# Side chains at the interface of a minibinder and a DUF1801 protein

The target is a bacterial DUF1801 domain-containing protein. Its site spans several strands, neighboring loops and helical patches, mixing aromatic and charged side chains.

Target sequence: MSDIKEKFSSVDDYIRSFPEDVQEILEQLRQIIKATVPEAEEVISYNMPTYKLNGQLVYFAGWKKHIALYAAGSAAKLYADELVPYLQDKGTLQFPLNQPMPFDLIRRIVLYRAQENLDTQSSKTV

Starting minibinder, 87 residues: MTPRERAALREVSAILSGGPFITRAERRAVRRKIKEDPEFAAAAAEMIYRYLGEPMEPEPGESDDEFVSRVADAFAVLLDILREEEQ

Predicted structure:
């Protein structure tokens, strides 16, 4: 109740809350997701940028020293060796801000998750 | 986070014991814990509401598996909040 200090109403507002150099990184991440899955719905959920395509697709957030990507861990089935530097023990991917962002890897993760969600949608329809 | 909240969060972390994704077995364990432990379910709902601003409730048309996955995502975020507080 008393611990929610700032609730973001849009991804634009969320990104603007960060230092300028971090804003550039977050906007690049946002644009990669939108380019990869243009049909995904962009919202704020859990007070962070969230993408939906037949359910939850991915979330991302900026933290003090890294960017986190949530709901993305199933891509490890295809990209495990590449993901090892970014894996957290709890299935979250973390990308340090003091290193180059692996945007191509992130794009492939998002694409994998989108295909996974669409395959599930096909099996759920009539 | 309070010490009680930290303890509850560590209990969930033990259920979701690492690796790059939540397994089917882990989803079943989370679902069972929510269903069979009302005190845990209440604590989880309170943390998700208090720190993430959302109720811990299924959306219309959402399957049990989809709902449990969103709850697990919420706990991943809560763990990052805890880690930021400890820095």
């Amino acid at each position: 109740m008393s611990d929610i200090k700032e609730k973001f109403s849009s991804v634009d507002d969320y990104i603007r809350s960060f230092p300028e150099d971090v804003q550039e990184i977050l906007e690049q991440l946002r644009q990669i997701i939108k380019a990869t899955v243009p049909e995904a719905e962009e919202v704020i959920s859990y007070n962070m940028p969230t993408y939906k395509l037949n359910g939850q697709l991915v979330y991302f957030a900026g933290w003090k020293k890294h960017i986190a990507l949530y709901a993305a861990g199933s891509a490890a089935k295809l990209y495990a060796d590449e993901l090892v530097p970014y894996l957290q023990d709890k299935g979250t991917l973390q990308f340090p801000l003091n290193q180059p962002m692996p945007f191509d890897l992130i794009r492939r993760i998002v694409l994998y998750r989108a295909q996974e969600n669409l395959d599930t949608q096909s099996s759920k329809t009539v | 986070m309070t010490p009680r909240e930290r303890a509850a969060l560590r209990e969930v972390s033990a259920i979701l014991s690492g690796g790059p994704f939540i397994t089917r077995a882990e989803r079943r364990a989370v679902r069972r814990k929510i269903k069979e432990d009302p005190e845990f379910a209440a604590a989880a709902a309170e943390m998700i509401y208090r720190y993430l601003g959302e109720p811990m409730e299924p959306e219309p048309g959402e399957s049990d598996d989809e709902f449990v996955s969103r709850v697990a995502d919420a706990f991943a975020v809560l763990l990052d909040i805890l880690r930021e507080e400890e820095q």

Every structure and binding outcome here is computed, not measured. Each mutant is compared with the parent, the best design so far. All replacements are in the binder, and target residues are always marked as such.

## Helices 3 and 4 and the loop after helix 1

Problem: Are isoleucine in place of Leu52, threonine in place of Val77, arginine in place of Leu79 and methionine in place of Glu84 predicted to help or hurt the interaction?

Solution: They hurt badly, and no reliable pose emerges. In the parent, Leu52 rests on target Tyr46, Val77 on target Met48 and Tyr70, and Glu84 on target Trp63 and Lys64. Disturbing these contacts may be responsible, but no single replacement can be blamed.

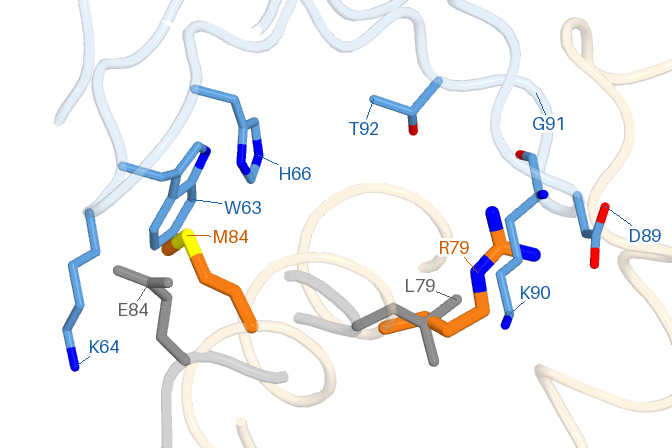
Met84 and Arg79, laid onto the parent's pose near target Trp63, Lys64 and Asp89, with old side chains gray, new ones orange and target residues blue. Only one of the repeated predictions is pictured each time, with dashes for its possible hydrogen bonds; the text goes by what most predictions agree on, which may be fewer bonds.

Problem: Is a mutant with glutamine in place of Ser13, isoleucine in place of Pro20, arginine in place of Gly53 and lysine in place of Arg83 an upgrade or a downgrade?

Solution: A predicted downgrade. Ile20 keeps target Leu87 but leaves target Ala76, and Lys83 loses target Gln88. Arg53 gains contacts near the target's N-terminus, but hydrogen bonds from Glu54 to target Ser45 and Arg70 to target Tyr46 disappear, apparently a poor trade.

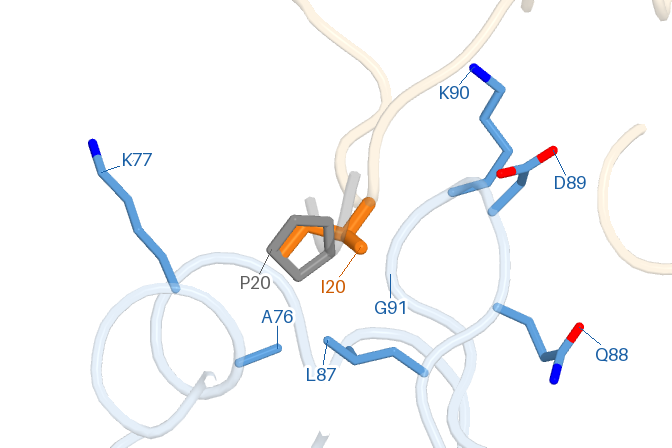
Isoleucine in place of Pro20, with target Ala76, Leu87 and Gly91.

Problem: With tyrosine in place of Leu52, does the binder hold on more tightly?

Solution: Seemingly not; its predicted grip loosens sharply, leaving no dependable pose. Leucine sits against target Tyr46 from helix 3, and a larger, rigid ring may not fit there.

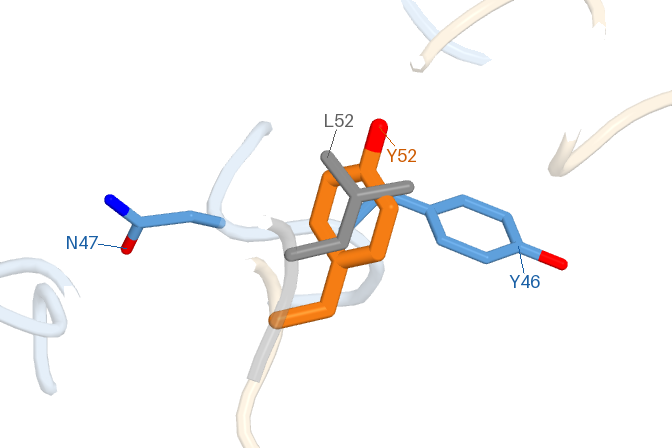
Tyrosine in place of Leu52, with target Tyr46 and Asn47.

Problem: Do asparagine in place of Ser13, proline in place of Gly19, lysine in place of Glu59 and glycine in place of Asp80 reduce binding?

Solution: Yes, predicted binding falls steeply, and the binder cannot be placed with confidence. Asp80 lies against target Trp63 and hydrogen-bonds to target Tyr70 and Gln94. Glycine offers no such side chain and tends to weaken helices, making it a plausible but unproven culprit.

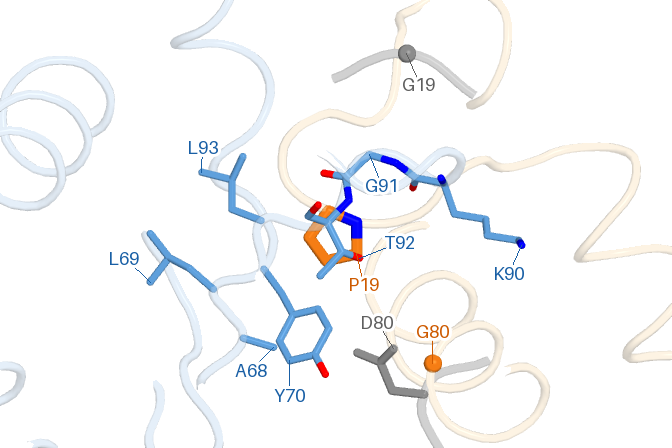
Gly80 and Pro19, laid onto the parent's pose near target Tyr70, Lys90 and Gly91.

## The target's Lys90 loop and aromatic patch

Problem: Would methionine in place of Gly19 help or hurt?

Solution: Neither, really, in the prediction, so the parent stays. Glycine only grazes target Lys90, and methionine merely brushes target Lys90 and Gly91. A new backbone hydrogen bond from Gly18 to target Gly91 brings no clear benefit.

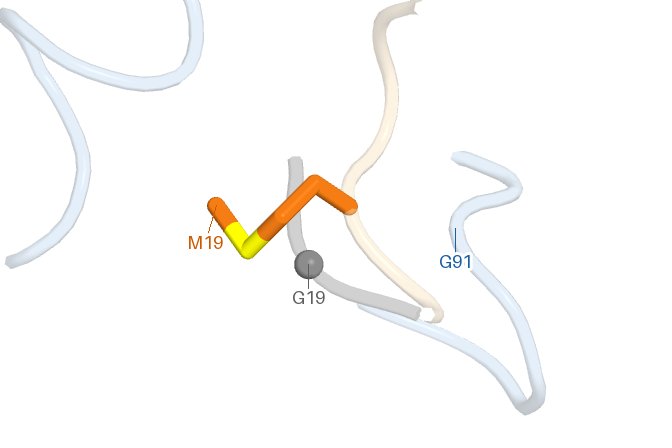
Methionine in place of Gly19, with target Gly91.

Problem: Is serine in place of Ala74 an upgrade or a downgrade?

Solution: A large predicted downgrade, with no trustworthy pose. Alanine's methyl group on helix 4 meets target Tyr46. Serine adds a hydroxyl that may be costly to bury against the ring.

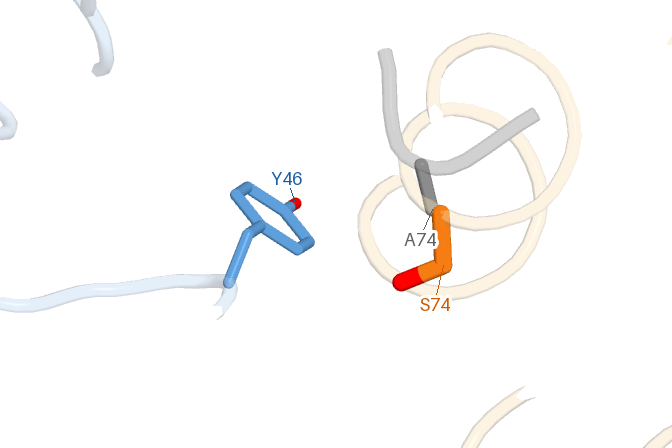
Serine in place of Ala74, with target Tyr46.

Problem: Does arginine in place of Leu79 tighten the binder's hold?

Solution: Seemingly yes; predicted binding improves, and this mutant becomes the parent. Leucine makes no lasting target contact, whereas arginine reaches from helix 4 to form a salt bridge with target Asp89. Glu26 also settles against target Lys90. The new positive charge probably outweighs the repulsion from Asp80, now near target Asp89.

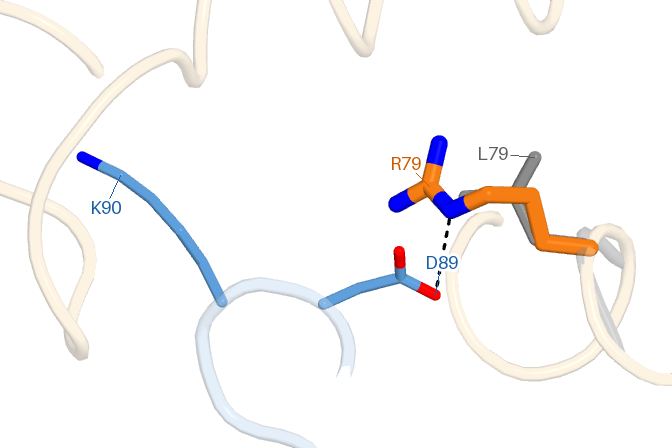
Arginine in place of Leu79, with target Asp89 and Lys90.

Problem: Do aspartate in place of Phe21, glutamine in place of Arg50, tyrosine in place of Arg79 and valine in place of Glu85 reduce binding?

Solution: Yes, by a wide predicted margin. Phe21 lies against target Ser74 and Lys77, while aspartate hardly reaches that helix. Salt bridges from Arg50 to target Asp3, Arg79 to target Asp89 and Glu26 to target Lys90 all vanish. These losses probably add up.

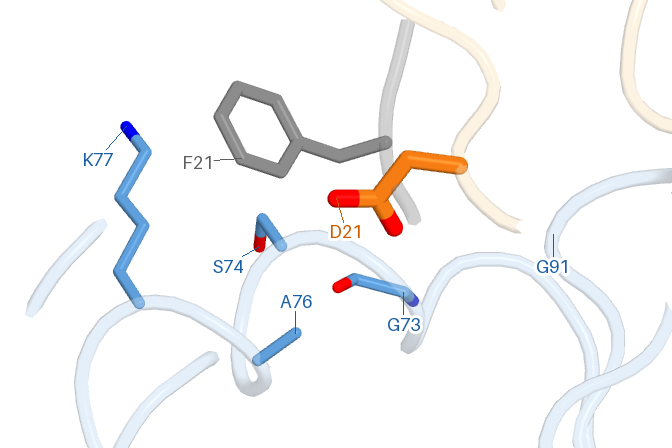
Aspartate in place of Phe21, with target Gly73, Ser74 and Lys77.

Problem: Would phenylalanine in place of Glu26, leucine in place of Val77, glutamine in place of Glu85 and threonine in place of Gln87 help or hurt?

Solution: They are predicted to hurt greatly, and the pose becomes uncertain. Phenylalanine cannot replace Glu26's charge pairing with target Lys90, and leucine may fit differently against target Met48 and Tyr70. The other two positions have little target contact in the parent.

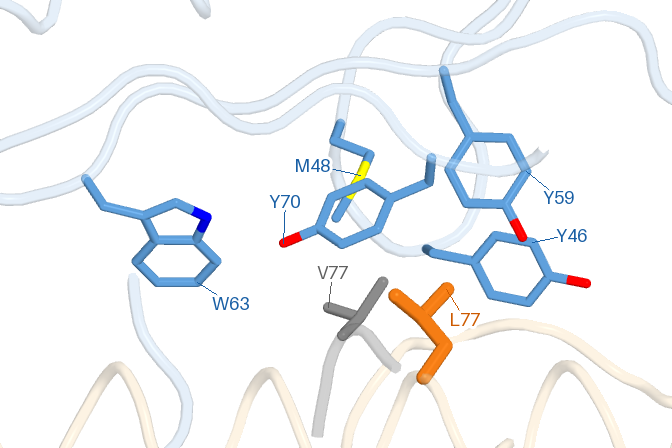
Leucine in place of Val77, with target Met48, Trp63 and Tyr70.

## Around target Tyr46 and the binder's outer positions

Problem: Are methionines in place of Leu16 and Leu52, isoleucine in place of Val71 and phenylalanine in place of Gln87 an upgrade or a downgrade?

Solution: A steep downgrade in the model. Met52 still meets target Tyr46 and Met16 gains contact with target Lys90, but Gly18 loses its hydrogen bond to that lysine and Phe21 leaves target Lys77. These shifts do not single out a cause.

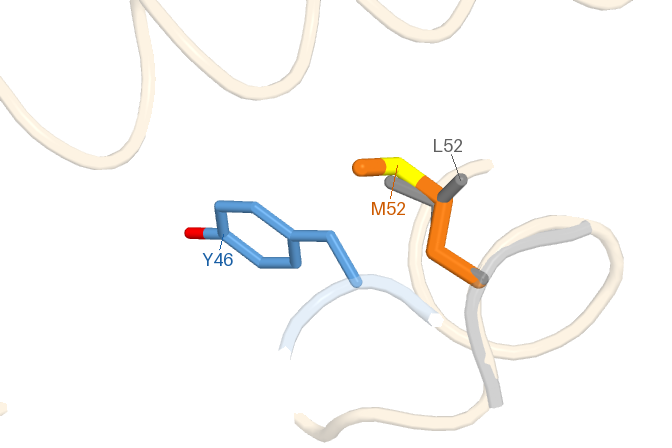
Methionine in place of Leu52, with target Tyr46.

Problem: Do lysines in place of Glu54 and Val77, glutamine in place of Arg83 and tyrosine in place of Glu84 give a tighter hold?

Solution: Seemingly not; the modelled grip is far looser, with no settled pose. Lysine at 77 brings a charge to a largely nonpolar patch. Also at stake are Glu54's hydrogen bonds to target Ser45 and Tyr46, and Arg83's salt bridge to target Asp89.

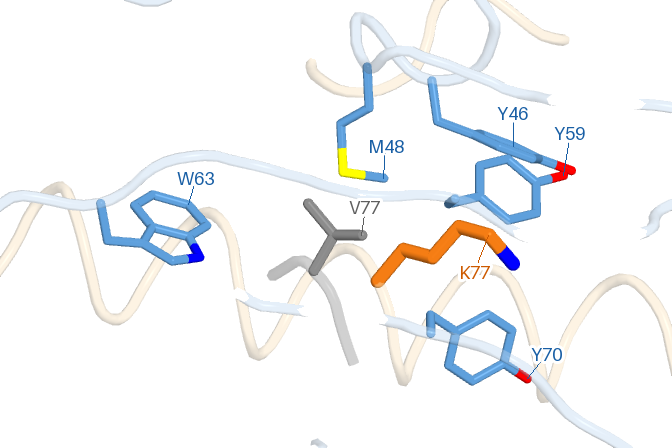
Lysine in place of Val77, with target Met48, Trp63 and Tyr70.

Problem: Does isoleucine in place of Leu52, on its own, reduce binding?

Solution: Yes, predicted binding drops sharply. Isoleucine still touches target Tyr46, and Phe21 gains contacts, but Pro20 leaves target Ala76 and Glu59 loses a salt bridge to target Lys52. Branching closer to the backbone may shift how the binder sits.

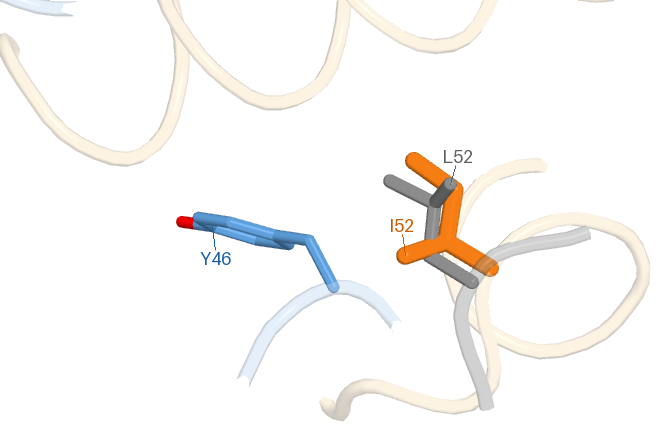
Isoleucine in place of Leu52, with target Tyr46.

Problem: Would valine in place of Ala43, aspartate in place of Ala45, and glutamates in place of Asp64 and Leu82 help or hurt?

Solution: They are predicted to help, and all four pass into the new parent. None of these positions in helices 3 and 4 steadily touches the target, before or after. Arg70 gains a hydrogen bond to target Tyr46 and Asp80 no longer sits near target Asp89, although Glu26 packs less against target Lys90. The benefit seems indirect and cannot be assigned to one replacement.

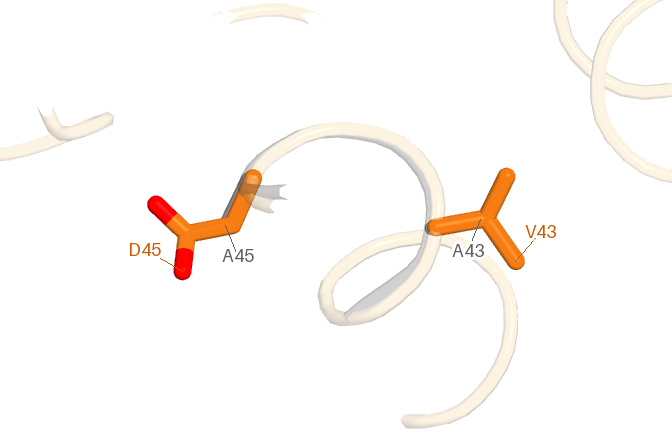
Valine in place of Ala43 and aspartate in place of Ala45, with no target residue near enough to draw.

## The rim of the interface and its center

Problem: Are tryptophans in place of Gly18 and Glu84, glutamate in place of Arg50 and histidine in place of Arg70 an upgrade or a downgrade?

Solution: A major predicted downgrade. Trp84 adds contacts with target Ser2 and Ile4, and Glu50 pairs with target Lys5 instead of target Asp3. However, Trp18 loses the backbone hydrogen bond to target Lys90, and His70 drops one of arginine's bonds to target Tyr46. Extra contact need not mean a better fit.

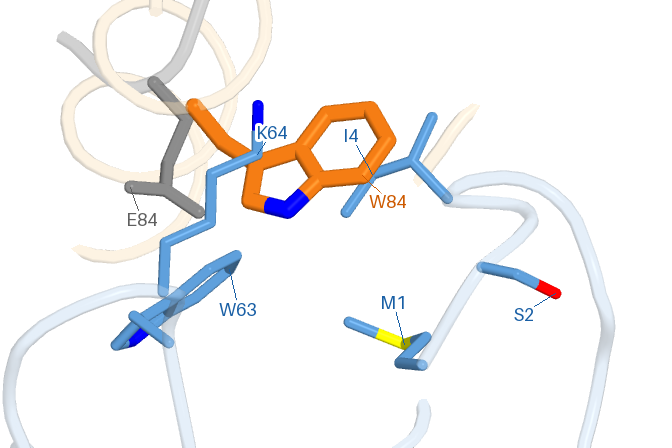
Tryptophan in place of Glu84, with target Ser2, Ile4, Trp63 and Lys64.

Problem: Do lysine in place of Leu16, asparagine in place of Ile48, proline in place of Glu66 and threonine in place of Arg79 strengthen the hold?

Solution: Seemingly not; the computed grip weakens greatly. Salt bridges from Glu66 to target Lys124 and Arg79 to target Asp89 are lost. Proline may also distort helix 4, and Lys16 puts a like charge beside target Lys90.

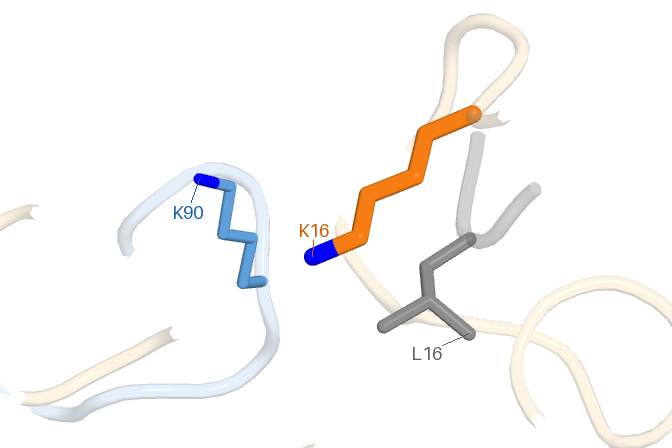
Lysine in place of Leu16, with target Lys90.

Problem: Do methionine in place of Leu16, leucine in place of Phe21, threonine in place of Asp73 and phenylalanine in place of Val77 reduce binding?

Solution: Yes, heavily, according to the prediction. Positions 16, 21 and 77 keep their partners, but Thr73 hydrogen-bonds to target Gln56 instead of target Tyr59. Arg70 also leaves target Gln56, and Glu84 stops packing on target Lys64. Crowding by Phe77 is possible, though the contacts do not establish it.

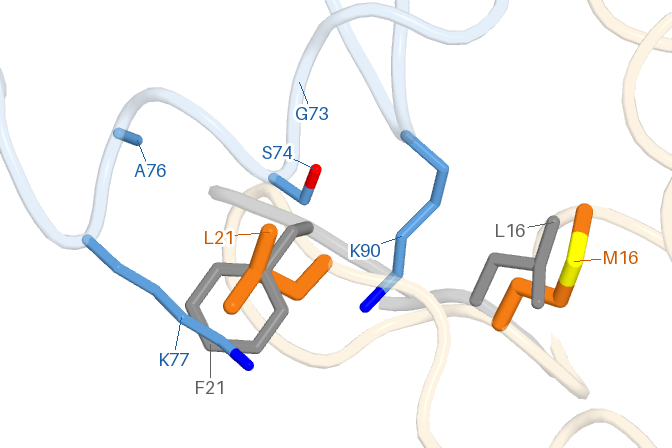
Leucine in place of Phe21 and methionine in place of Leu16, with target Ser74, Lys77 and Lys90.

Problem: In the current parent, would isoleucine in place of Leu52 help or hurt?

Solution: It again hurts predicted binding severely. Contact with target Tyr46 persists and Asp80 gains a hydrogen bond to target His66, but Arg50 loses its salt bridge to target Asp3. Leucine's shape seems to matter beyond its hydrophobicity.

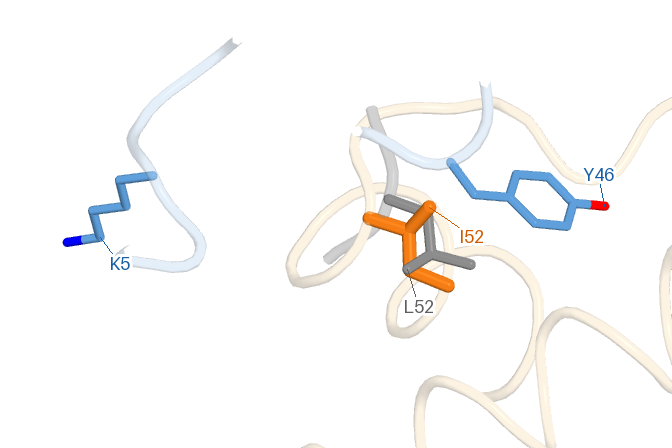
Isoleucine in place of Leu52, with target Lys5 and Tyr46.

## What the target wants from a binder

The best design carries Val43, Asp45, Glu64, Arg79 and Glu82. It has a confidently modelled interface and is predicted to bind far better than the start.

Final sequence: MTPRERAALREVSAILSGGPFITRAERRAVRRKIKEDPEFAAVADEMIYRYLGEPMEPEPGESEDEFVSRVADAFAVLRDIEREEEQ

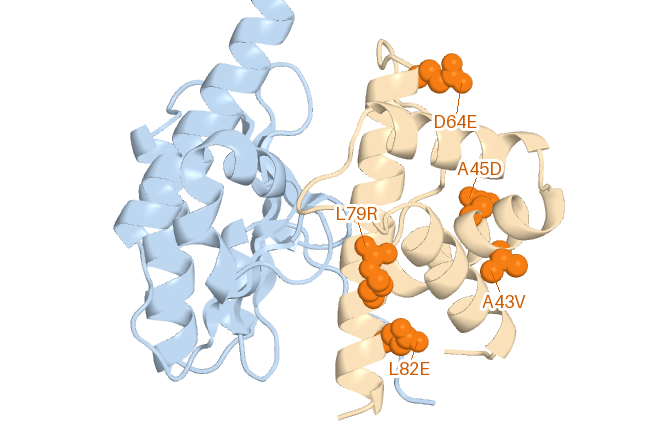
The final complex, with the target pale blue, the binder pale orange and side chains that differ from the start as orange spheres.

The predictions favor leucine at 52 and alanine at 74 against target Tyr46, and arginine at 79 facing target Asp89. Single replacements support these choices.

Less directly, they favor compact, nonpolar Val77 against target Met48, Trp63 and Tyr70, with Asp73, Asp80 and Glu84 supplying hydrogen bonds along helix 4. Glu54 and Arg70 bond to target Tyr46, while Pro20 and Phe21 cover the helical patch. At the rim, charges are complementary: Arg50 meets target Asp3, Arg83 target Asp89, Glu26 target Lys90 and Glu66 target Lys124.

The predictions argue against isoleucine or tyrosine at 52, serine at 74, and combinations that resize Val77 or strip away salt bridges. They leave more room for change at positions that make little or no target contact.